The target is a CheY chemotaxis protein, or CheY-like receiver domain, from Anoxynatronum.

Target sequence: MPTTVMVVNDSAFEKMVMGNTLEEMGYHAVLTDEFQVEKVIVQEKPAVVLVNLVMENTTGEQLILRLRQLWPQGAYVLTSCSRDKLEALKDHEALSGIMATPVTRDRLRRVMDEVIKAI

Starting nanobody, numbered sequentially along its chain: QVQLQESGGGLVQPGGSLRLSCAASGSSISDLGMGWYRQAPGKQRELVAAIDTSGKPGYADSVKGRFTISRDNAKNTVYLQMNSLKPEDTAVYYCTALGRARSSLYWGQGTQVTVSS

Predicted structure:
Amino acid sequence: MPTTVMVVNDSAFEKMVMGNTLEEMGYHAVLTDEFQVEKVIVQEKPAVVLVNLVMENTTGEQLILRLRQLWPQGAYVLTSCSRDKLEALKDHEALSGIMATPVTRDRLRRVMDEVIKAI
Amino acid sequence: QVQLQESGGGLVQPGGSLRLSCAASGSSISDLGMGWYRQAPGKQRELVAAIDTSGKPGYADSVKGRFTISRDNAKNTVYLQMNSLKPEDTAVYYCTALGRARSSLYWGQGTQVTVSS
């Protein structure tokens, strides 16, 4: 069974790019947003959750804190196009990792290897 | 179980414009992210534009400022307005719809766009 990776983002474009990349790498991608994720995360049982930092209705680090209460088994990775904001949060206890966007296959592979190794 | 039908492709000179349409049937697009991929011969497919359920668009860098995606949920239709076309835009363009997972992507049959002098 392929590893389930959840992508939480309010951009359809970014979700489609991330999802396609994950599926090409052999993962099962579940693409959702900040409104649906709390409703579905326990059912989807993702090993890894990629959460975008800047969303219209919440920030990714605040959402991860809530998601960890619902699904503590997951590895949580914060994503952003702002490298400065990611660096400022890289040591946050709730994060399993960070990843800059726009995504590349190499960057995604590196992050996934790190977080899956820790599981 | 959504079915997608593209139209509006054709031959156009560099600098010209085309408007692609994607009519959906079998299900409402109101709850779906919608997008346009393209594939040139011998190349991997490329997502060029997508639009979420609230109407927020996103674009590949190669088409920003030239292409505009829009949706008309009442007509169950998505559009791609392509301006300032270049020979590099020559490809088969596919309408796609996004469900909960990539395996839920629905695809049309494609429409050919050829940009040539």

All structures and binding effects here are computed predictions, and none has been measured.

## Mutant 1

The sequence containing G35V and A101F is predicted to bind much more loosely than the starting design. The binder's Gly35, in CDR1, only grazes target Met16, and its Ala101, in CDR3, has no lasting contact. The mutant yields no reliable pose. Added bulk may crowd the interface, but neither substitution can be singled out.

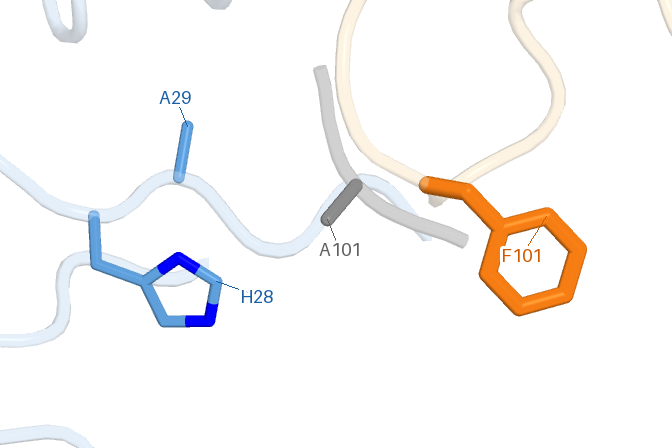
A101F overlaid on the earlier pose near target His28 and Ala29, with the old side chain gray, the new one orange and target residues blue. The close-ups each come from a single predicted structure, whose polar contacts are dashed; the discussion ignores those that don't recur across predictions.

## Mutant 2

The D52M, R100W variant is predicted to engage the target far less strongly than the starting design. The binder's Asp52, in CDR2, brushes target Asp10 and Ala12, while its Arg100, in CDR3, brushes target Leu31. Two charged side chains become hydrophobic, and the model cannot place the mutant with confidence. Such faint contacts do not explain the loss.

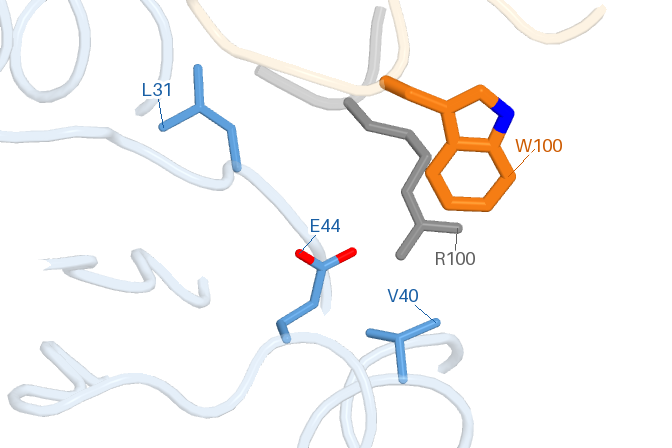
R100W overlaid on the earlier pose near target Leu31, Val40 and Glu44.

## Mutant 3

Next come G33H and R102H. Predicted verdict: a gain. In CDR1, the binder's Gly33 only skims target Met16, whereas His33 packs against target Ala12. Binder position 102, in CDR3, trades a faint contact with target Ala29 for faint ones with His28 and Leu31. The new ring at 33 plausibly fills unused space, though its effect is not isolated. This mutant becomes the working design.

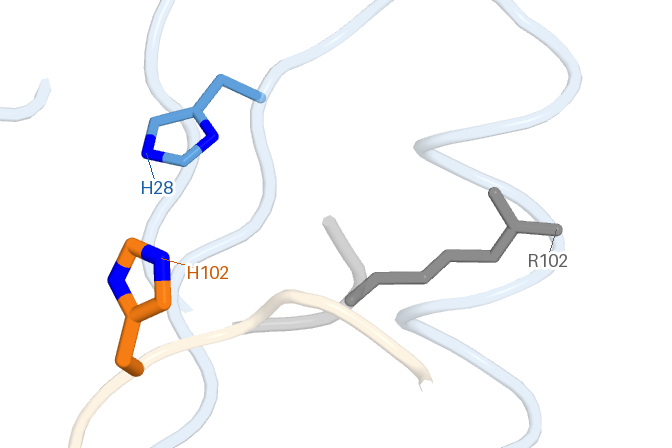
R102H near target His28, with the old binder overlaid on the new pose.

## Mutant 4

On this prediction, D52L with L98G would make binding much weaker. The binder's Asp52 lies lightly against target Ala12, and its Leu98, in CDR3, packs against target Met16 and Leu31. No dependable pose emerges. Glycine removes a hydrophobic contact and loosens the loop, a plausible cause, although the lost charge at 52 could also matter.

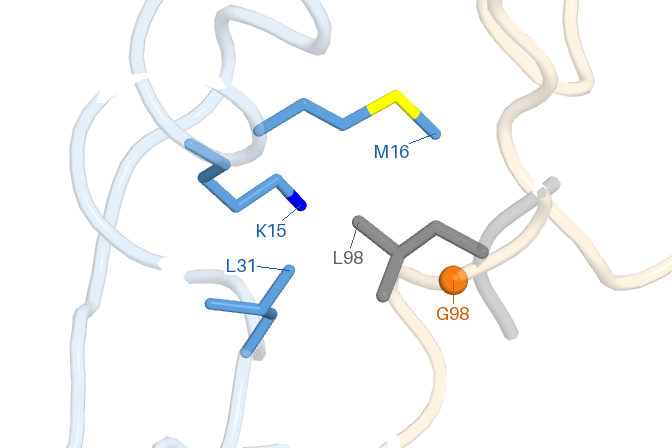
L98G near target Lys15, Met16 and Leu31.

## Mutant 5

L98H with H102R makes predicted binding stronger. The binder's His98 keeps leucine's contacts with target Met16 and Leu31, reaches Gly19 and Glu23, and hydrogen-bonds to Asn20 and the Ala29 backbone. An imidazole can both pack and hydrogen-bond, which may suit this partly polar patch. The restored binder Arg102 leaves its faint contacts to rest against target Met1.

Elsewhere, binder His33 gains a hydrogen bond to the target's Leu31 backbone, and binder Ser104 gains one to target Glu23. Both substitutions carry forward.

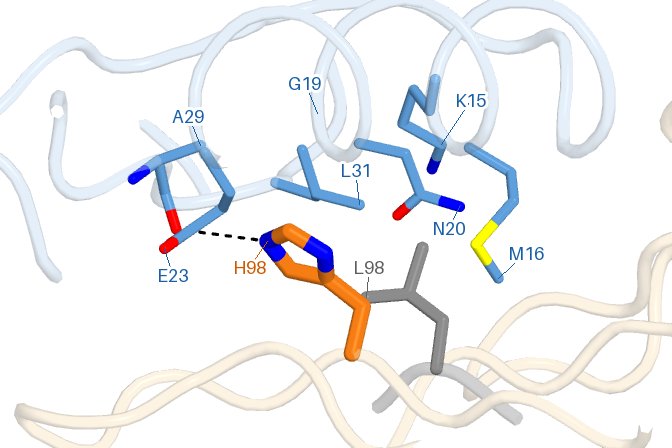
L98H among target Met16, Gly19, Asn20, Glu23, Ala29 and Leu31.

## Mutant 6

S28P with P57T — predicted call: better. Binder position 28, in CDR1, has no persistent target contact in either form, and position 57, in CDR2, just grazes target Ala12 before and after. Binder His98 gains packing with target Ala29 and loses it with Met16. The contacts offer little explanation, though exchanging prolines may alter the loops' preferred shapes. Both substitutions join the working design.

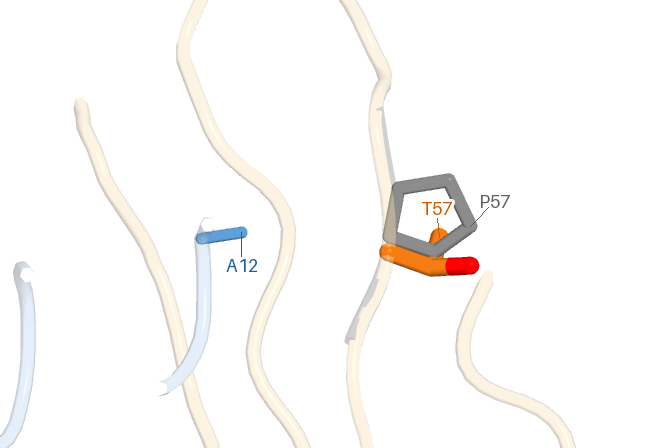
P57T near target Ala12.

## Mutant 7

The sequence containing L32Y, G55D, H98L and L105F is predicted to bind more tightly. Binder positions 32 (CDR1) and 55 (CDR2) make no steady target contact before or after. The binder's His98, by now hydrogen-bonded to target Glu23 and packed against Ala29 and Leu31, gives way to a leucine lying against Gly19, Glu23 and Leu31. In CDR3, binder Phe105 retains leucine's contacts with target Asn20 and Glu23 and adds Glu24, so the broad ring seems to cover more of this helix.

Binder Thr96 also gains a hydrogen bond to target Asn20. Binder Arg100 now packs against target Glu44 and bonds through its backbone to target His28. The credit cannot be divided, and all four substitutions carry forward.

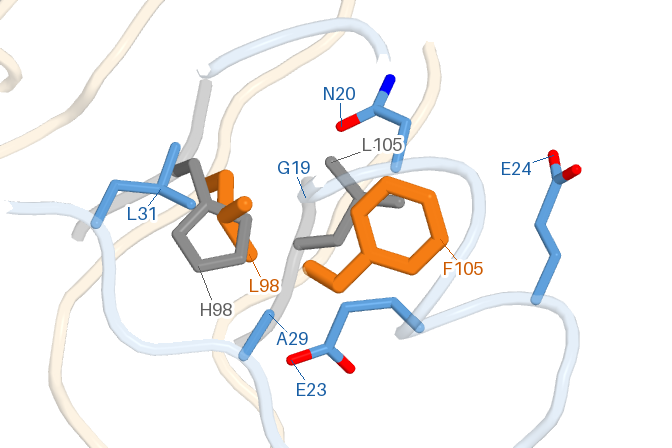
H98L and L105F near target Gly19, Asn20, Glu23, Glu24 and Leu31.

## Mutant 8

The G58K, T96N, L98P, F105Y variant is predicted to engage the target far less strongly than the working design. The binder's Gly58, in CDR2, sits lightly against target Ala12 and Phe13. The other substitutions alter three binder residues covering the target helix from Met16 to Glu24. No credible pose results. Lysine may not fit at 58, or proline may distort CDR3.

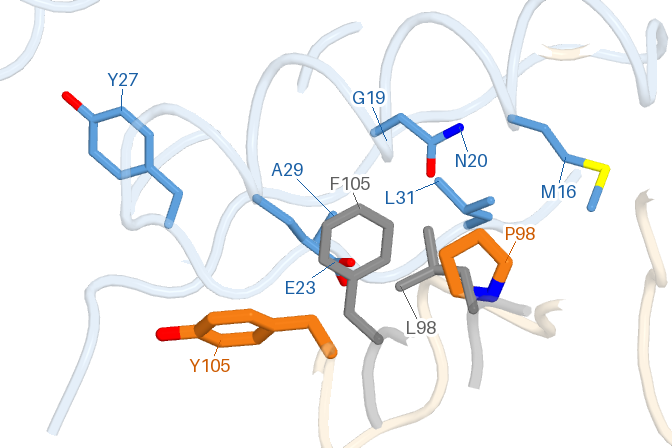
L98P and F105Y near target Gly19, Asn20, Glu23 and Leu31.

## Mutant 9

Next are G99V, R100T, A101P and F105H, all in CDR3. Predicted verdict: a large loss. Binder Val99 loses glycine's slight contact with target Ala29. Binder Thr100 only brushes target Val30 and Leu31, giving up arginine's salt bridge to Glu44. Binder Pro101 takes over the packing against target Glu44 and the backbone bond to His28, but supplies no charge.

Binder His105 hydrogen-bonds to target Asn20 yet misses Glu24, and binder Thr96 and Arg102 lose bonds to target Asn20 and Pro2, respectively. The new contacts apparently fail to compensate.

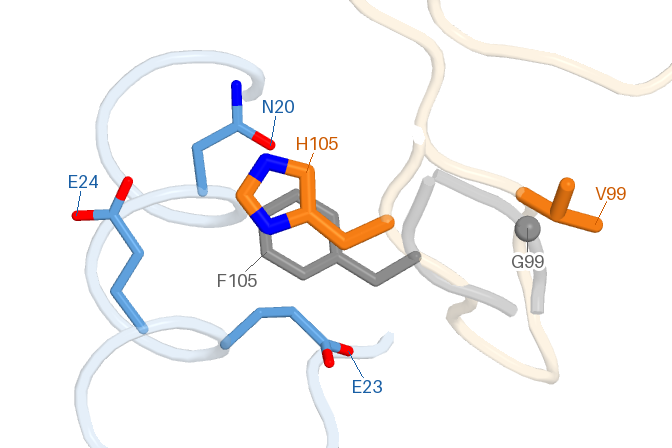
F105H and G99V, with target Asn20, Glu23 and Glu24.

## Mutant 10

On this prediction, G58L with R102K would weaken binding greatly. In the working design, binder Arg102 packs against target Met1 and His28 and hydrogen-bonds to Thr4 and the Pro2 backbone. Lysine keeps the charge but lacks the flat guanidinium group with its several donors. Leucine adds bulk where binder Gly58 skims target Ala12 and Phe13. Either could explain why no trustworthy pose appears.

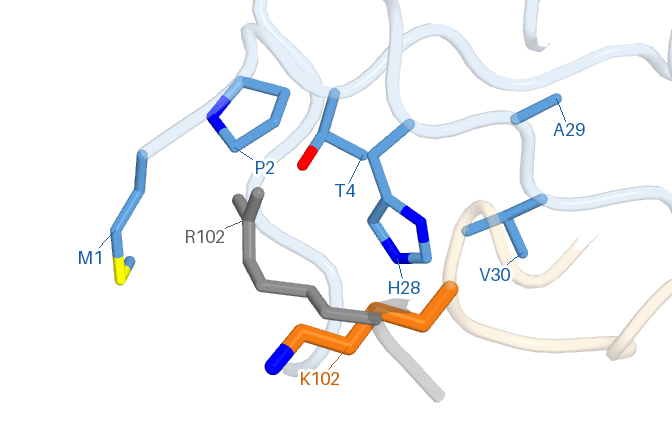
R102K overlaid on the earlier pose near target Met1, Pro2, Thr4 and His28.

## Mutant 11

L98N with F105M makes predicted binding much weaker. Binder Asn98 keeps target Leu31 but loses Gly19 and Glu23, while binder Met105 settles against target Met16 and Asn20, leaving Glu23 and Glu24. Binder Thr96 loses its hold on target Met16 and Asn20, and binder Arg100 its backbone bond to target His28. A new salt bridge from binder Arg102 to target Glu44 seems unable to offset the thinner packing.

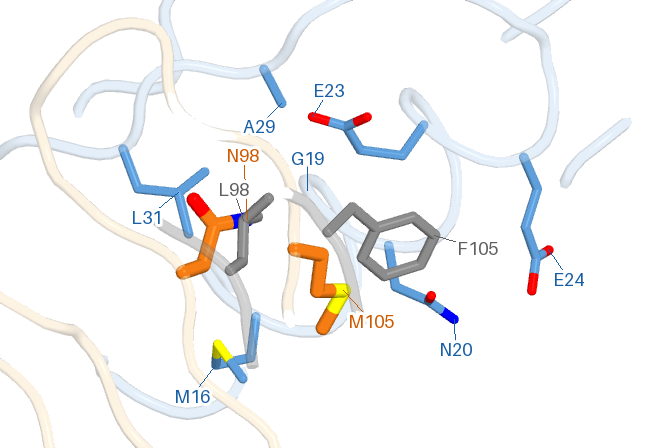
L98N and F105M near target Met16, Asn20, Glu23, Glu24 and Leu31.

## Mutant 12

R102K with F105I — predicted call: much worse. Binder Lys102 merely grazes target His28 and makes neither of arginine's hydrogen bonds, suggesting that charge alone is insufficient. Binder Ile105 keeps target Asn20 and Glu23 but falls short of Glu24. Binder Thr96 and Arg100 also lose their bonds to target Asn20 and His28, respectively.

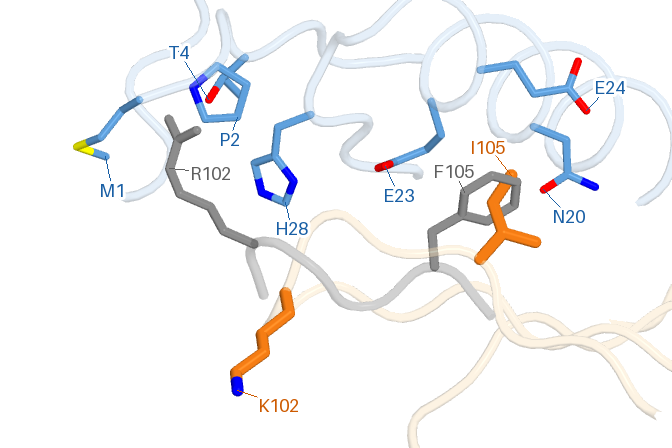
F105I and R102K, with target Met1, Pro2, Thr4, Asn20, Glu23, Glu24 and His28.

## Mutant 13

The sequence containing T57G and G58F is predicted to bind far more loosely. Binder Thr57 and Gly58 both lie lightly against target Ala12, and Gly58 also skims target Phe13. Again no reliable pose is found. As with lysine and leucine, there may be no room for a large side chain at 58, though none is tested alone.

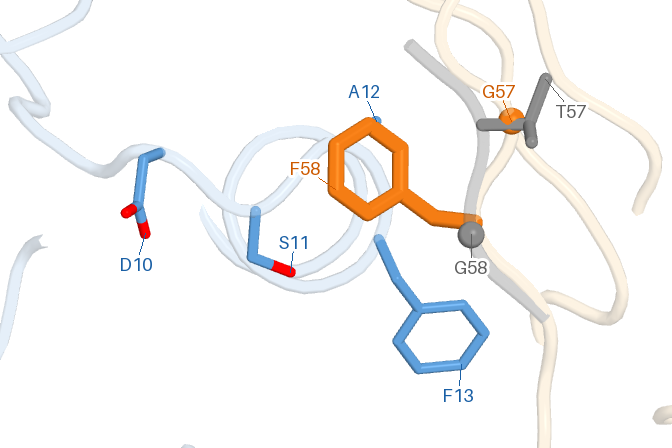
G58F and T57G overlaid on the earlier pose near target Asp10, Ser11, Ala12 and Phe13.

## Mutant 14

The H33S, F105L variant is predicted to engage the target less strongly than the working design. Binder His33 packs against target Leu31, whereas serine only brushes it and Met16. Binder Leu105 holds target Asn20 and Glu23 without reaching Glu24. Binder Thr96, Arg100 and Arg102 lose contacts too, so shrinking the two ring-bearing residues may loosen CDR3 more widely.

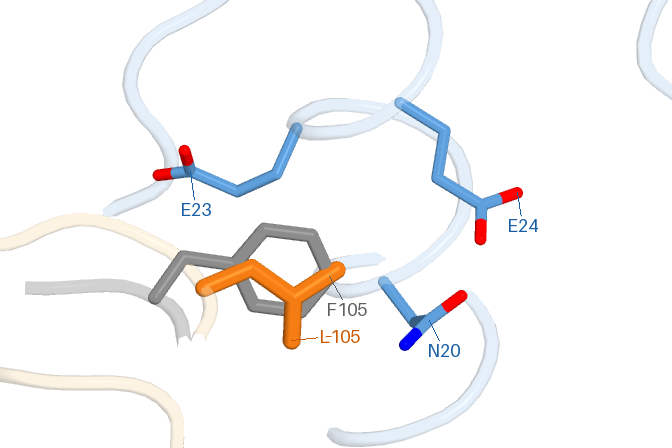
F105L near target Asn20, Glu23 and Glu24.

## Mutant 15

Next are G58D and F105L. Predicted verdict: a large loss. Binder Asp58 packs against target Phe13 where glycine only grazed it, and the pose shifts. Binder Leu105 moves from target Glu23 and Glu24 toward Met16, while binder His33 exchanges target Leu31 for Ala12. Mutant 14 shares F105L and suffers less, hinting that a side chain at 58 pushes the binder out of position.

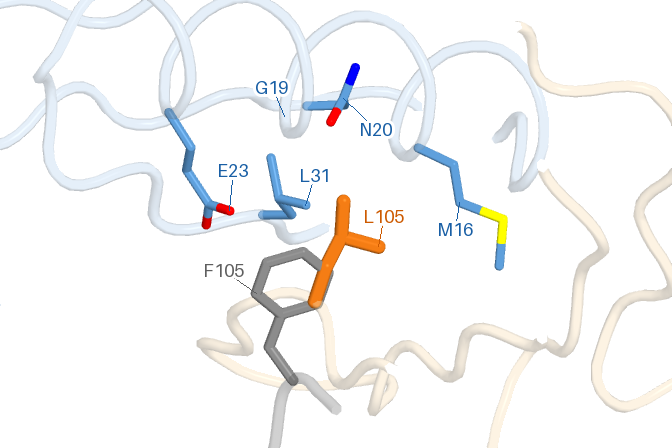
F105L near target Met16, Asn20 and Glu23, with the old binder overlaid on the new pose.

## Mutant 16

On this prediction, H33S with R102E would make binding much weaker. Binder Ser33 again only brushes target Met16 and Leu31. Binder Glu102 retains just a faint contact with target His28, losing Met1, Pro2 and Thr4. Its carboxylate cannot donate arginine's hydrogen bond to a backbone carbonyl. Binder Thr96 also loses its bond to target Asn20, even with binder Phe105 intact.

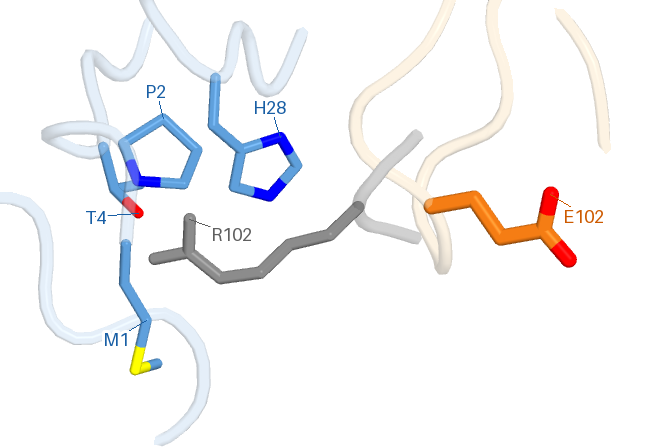
R102E near target Met1, Pro2, Thr4 and His28.

## Mutant 17

L98I with R102Q makes predicted binding weaker. Binder Ile98 only skims target Met16, Glu23, Ala29 and Leu31, where leucine packed firmly against the second and last of these. Branching nearer the backbone may spoil the fit. Binder Gln102 grazes target His28 and Glu44 without arginine's hydrogen bonds. Binder Phe105 picks up target Met16 and Gly19, but binder Thr96 loses Met16 and Asn20.

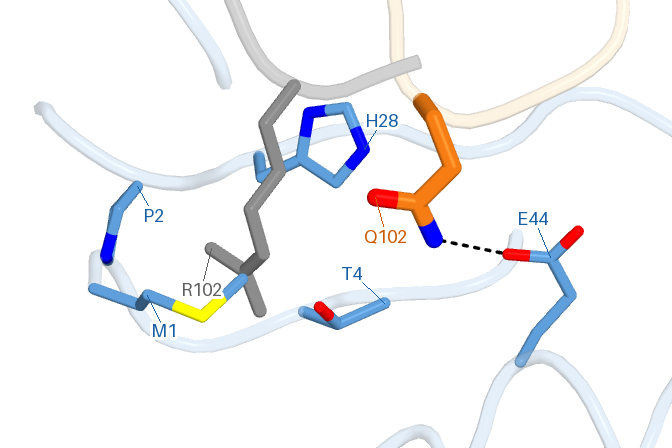
R102Q near target Met1, Pro2, Thr4, His28 and Glu44.

## Mutant 18

M34L, T96N, A101N and F105K — predicted call: worse. Binder positions 34 (CDR1) and 101 touch the target only faintly before and after. Binder Asn96 preserves threonine's packing against target Met16 and its bond to Asn20. Binder Lys105 packs against target Glu23 alone, forming no salt bridge despite the nearby acids. The salt bridges from binder Arg45 to target Glu24 and binder Arg100 to target Glu44 disappear, which may contribute to the loss.

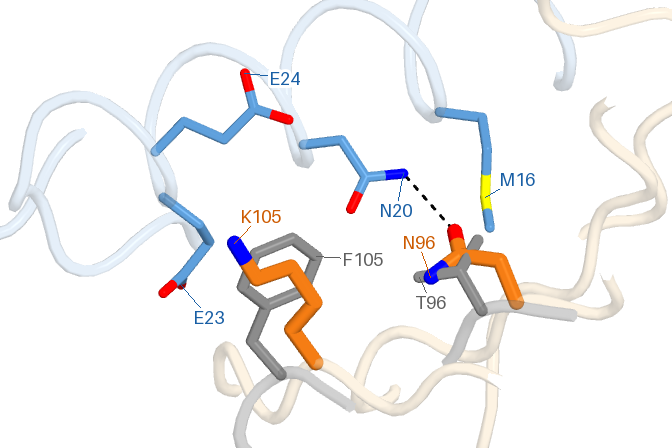
F105K and T96N near target Met16, Asn20, Glu23 and Glu24.

## Mutant 19

The sequence containing H33Y and R100H is predicted to bind more loosely. Binder Tyr33 keeps target Leu31, adds packing with Lys15 and Met16, and hydrogen-bonds to Lys15. However, binder Asp52 loses its salt bridge to that lysine. Binder His100 keeps the backbone bond to target His28 but replaces arginine's salt bridge to Glu44 with a hydrogen bond. The two lost charge pairs may outweigh the extra packing.

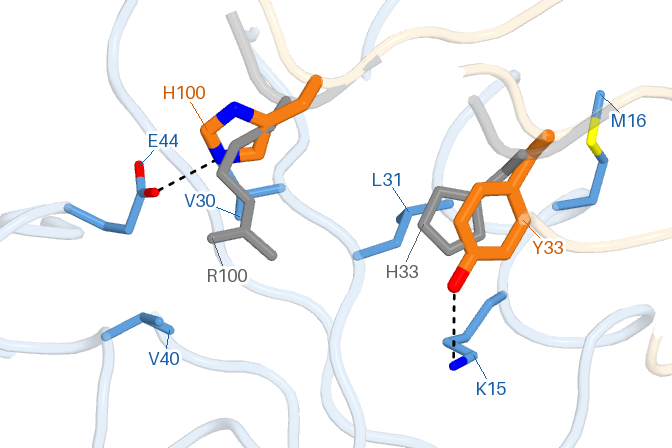
R100H and H33Y near target Lys15, Met16, Leu31 and Glu44.

## What the predictions favor

Mutant 7 is the best design, predicted to bind far better than the start and with a confidently modelled interface. Its net substitutions are S28P, L32Y, G33H, G55D, P57T and L105F.

Final sequence: QVQLQESGGGLVQPGGSLRLSCAASGSPISDYHMGWYRQAPGKQRELVAAIDTSDKTGYADSVKGRFTISRDNAKNTVYLQMNSLKPEDTAVYYCTALGRARSSFYWGQGTQVTVSS

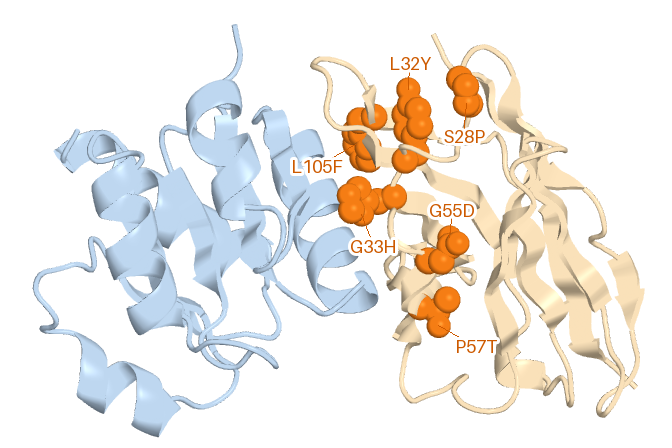
The final complex, with the target pale blue, the binder pale orange and side chains that differ from the start as orange spheres.

Because substitutions always come in groups, preferences at single positions are inferences. The predictions favor a binder that covers the target helix from Ala12 to Glu24 and the adjacent strand from His28 to Leu31. That means phenylalanine at binder position 105 across target Asn20, Glu23 and Glu24, leucine or possibly histidine at 98, and histidine at 33 against target Leu31. Binder Leu47, Ala50 and Ala60 supply nonpolar packing around target Ala12, Phe13, Met16 and Val17.

Polar anchors complete the interface. Binder Tyr37 and Thr96 hydrogen-bond to target Asn20, and binder Lys56 to the target's Asp10 backbone. Binder Arg45, Asp52 and Arg100 pair with target Glu24, Lys15 and Glu44, respectively. Binder Arg102 reaches target Met1, Pro2 and Thr4, which lysine, glutamine and glutamate fail to do.

The predictions argue against any side chain at binder position 58, hydrophobic replacements for Asp52 and removing the charge at 100. They also disfavor glycine, proline, asparagine or isoleucine at 98, and giving up the phenyl ring at 105. New contacts seem to offer little when they displace these existing ones.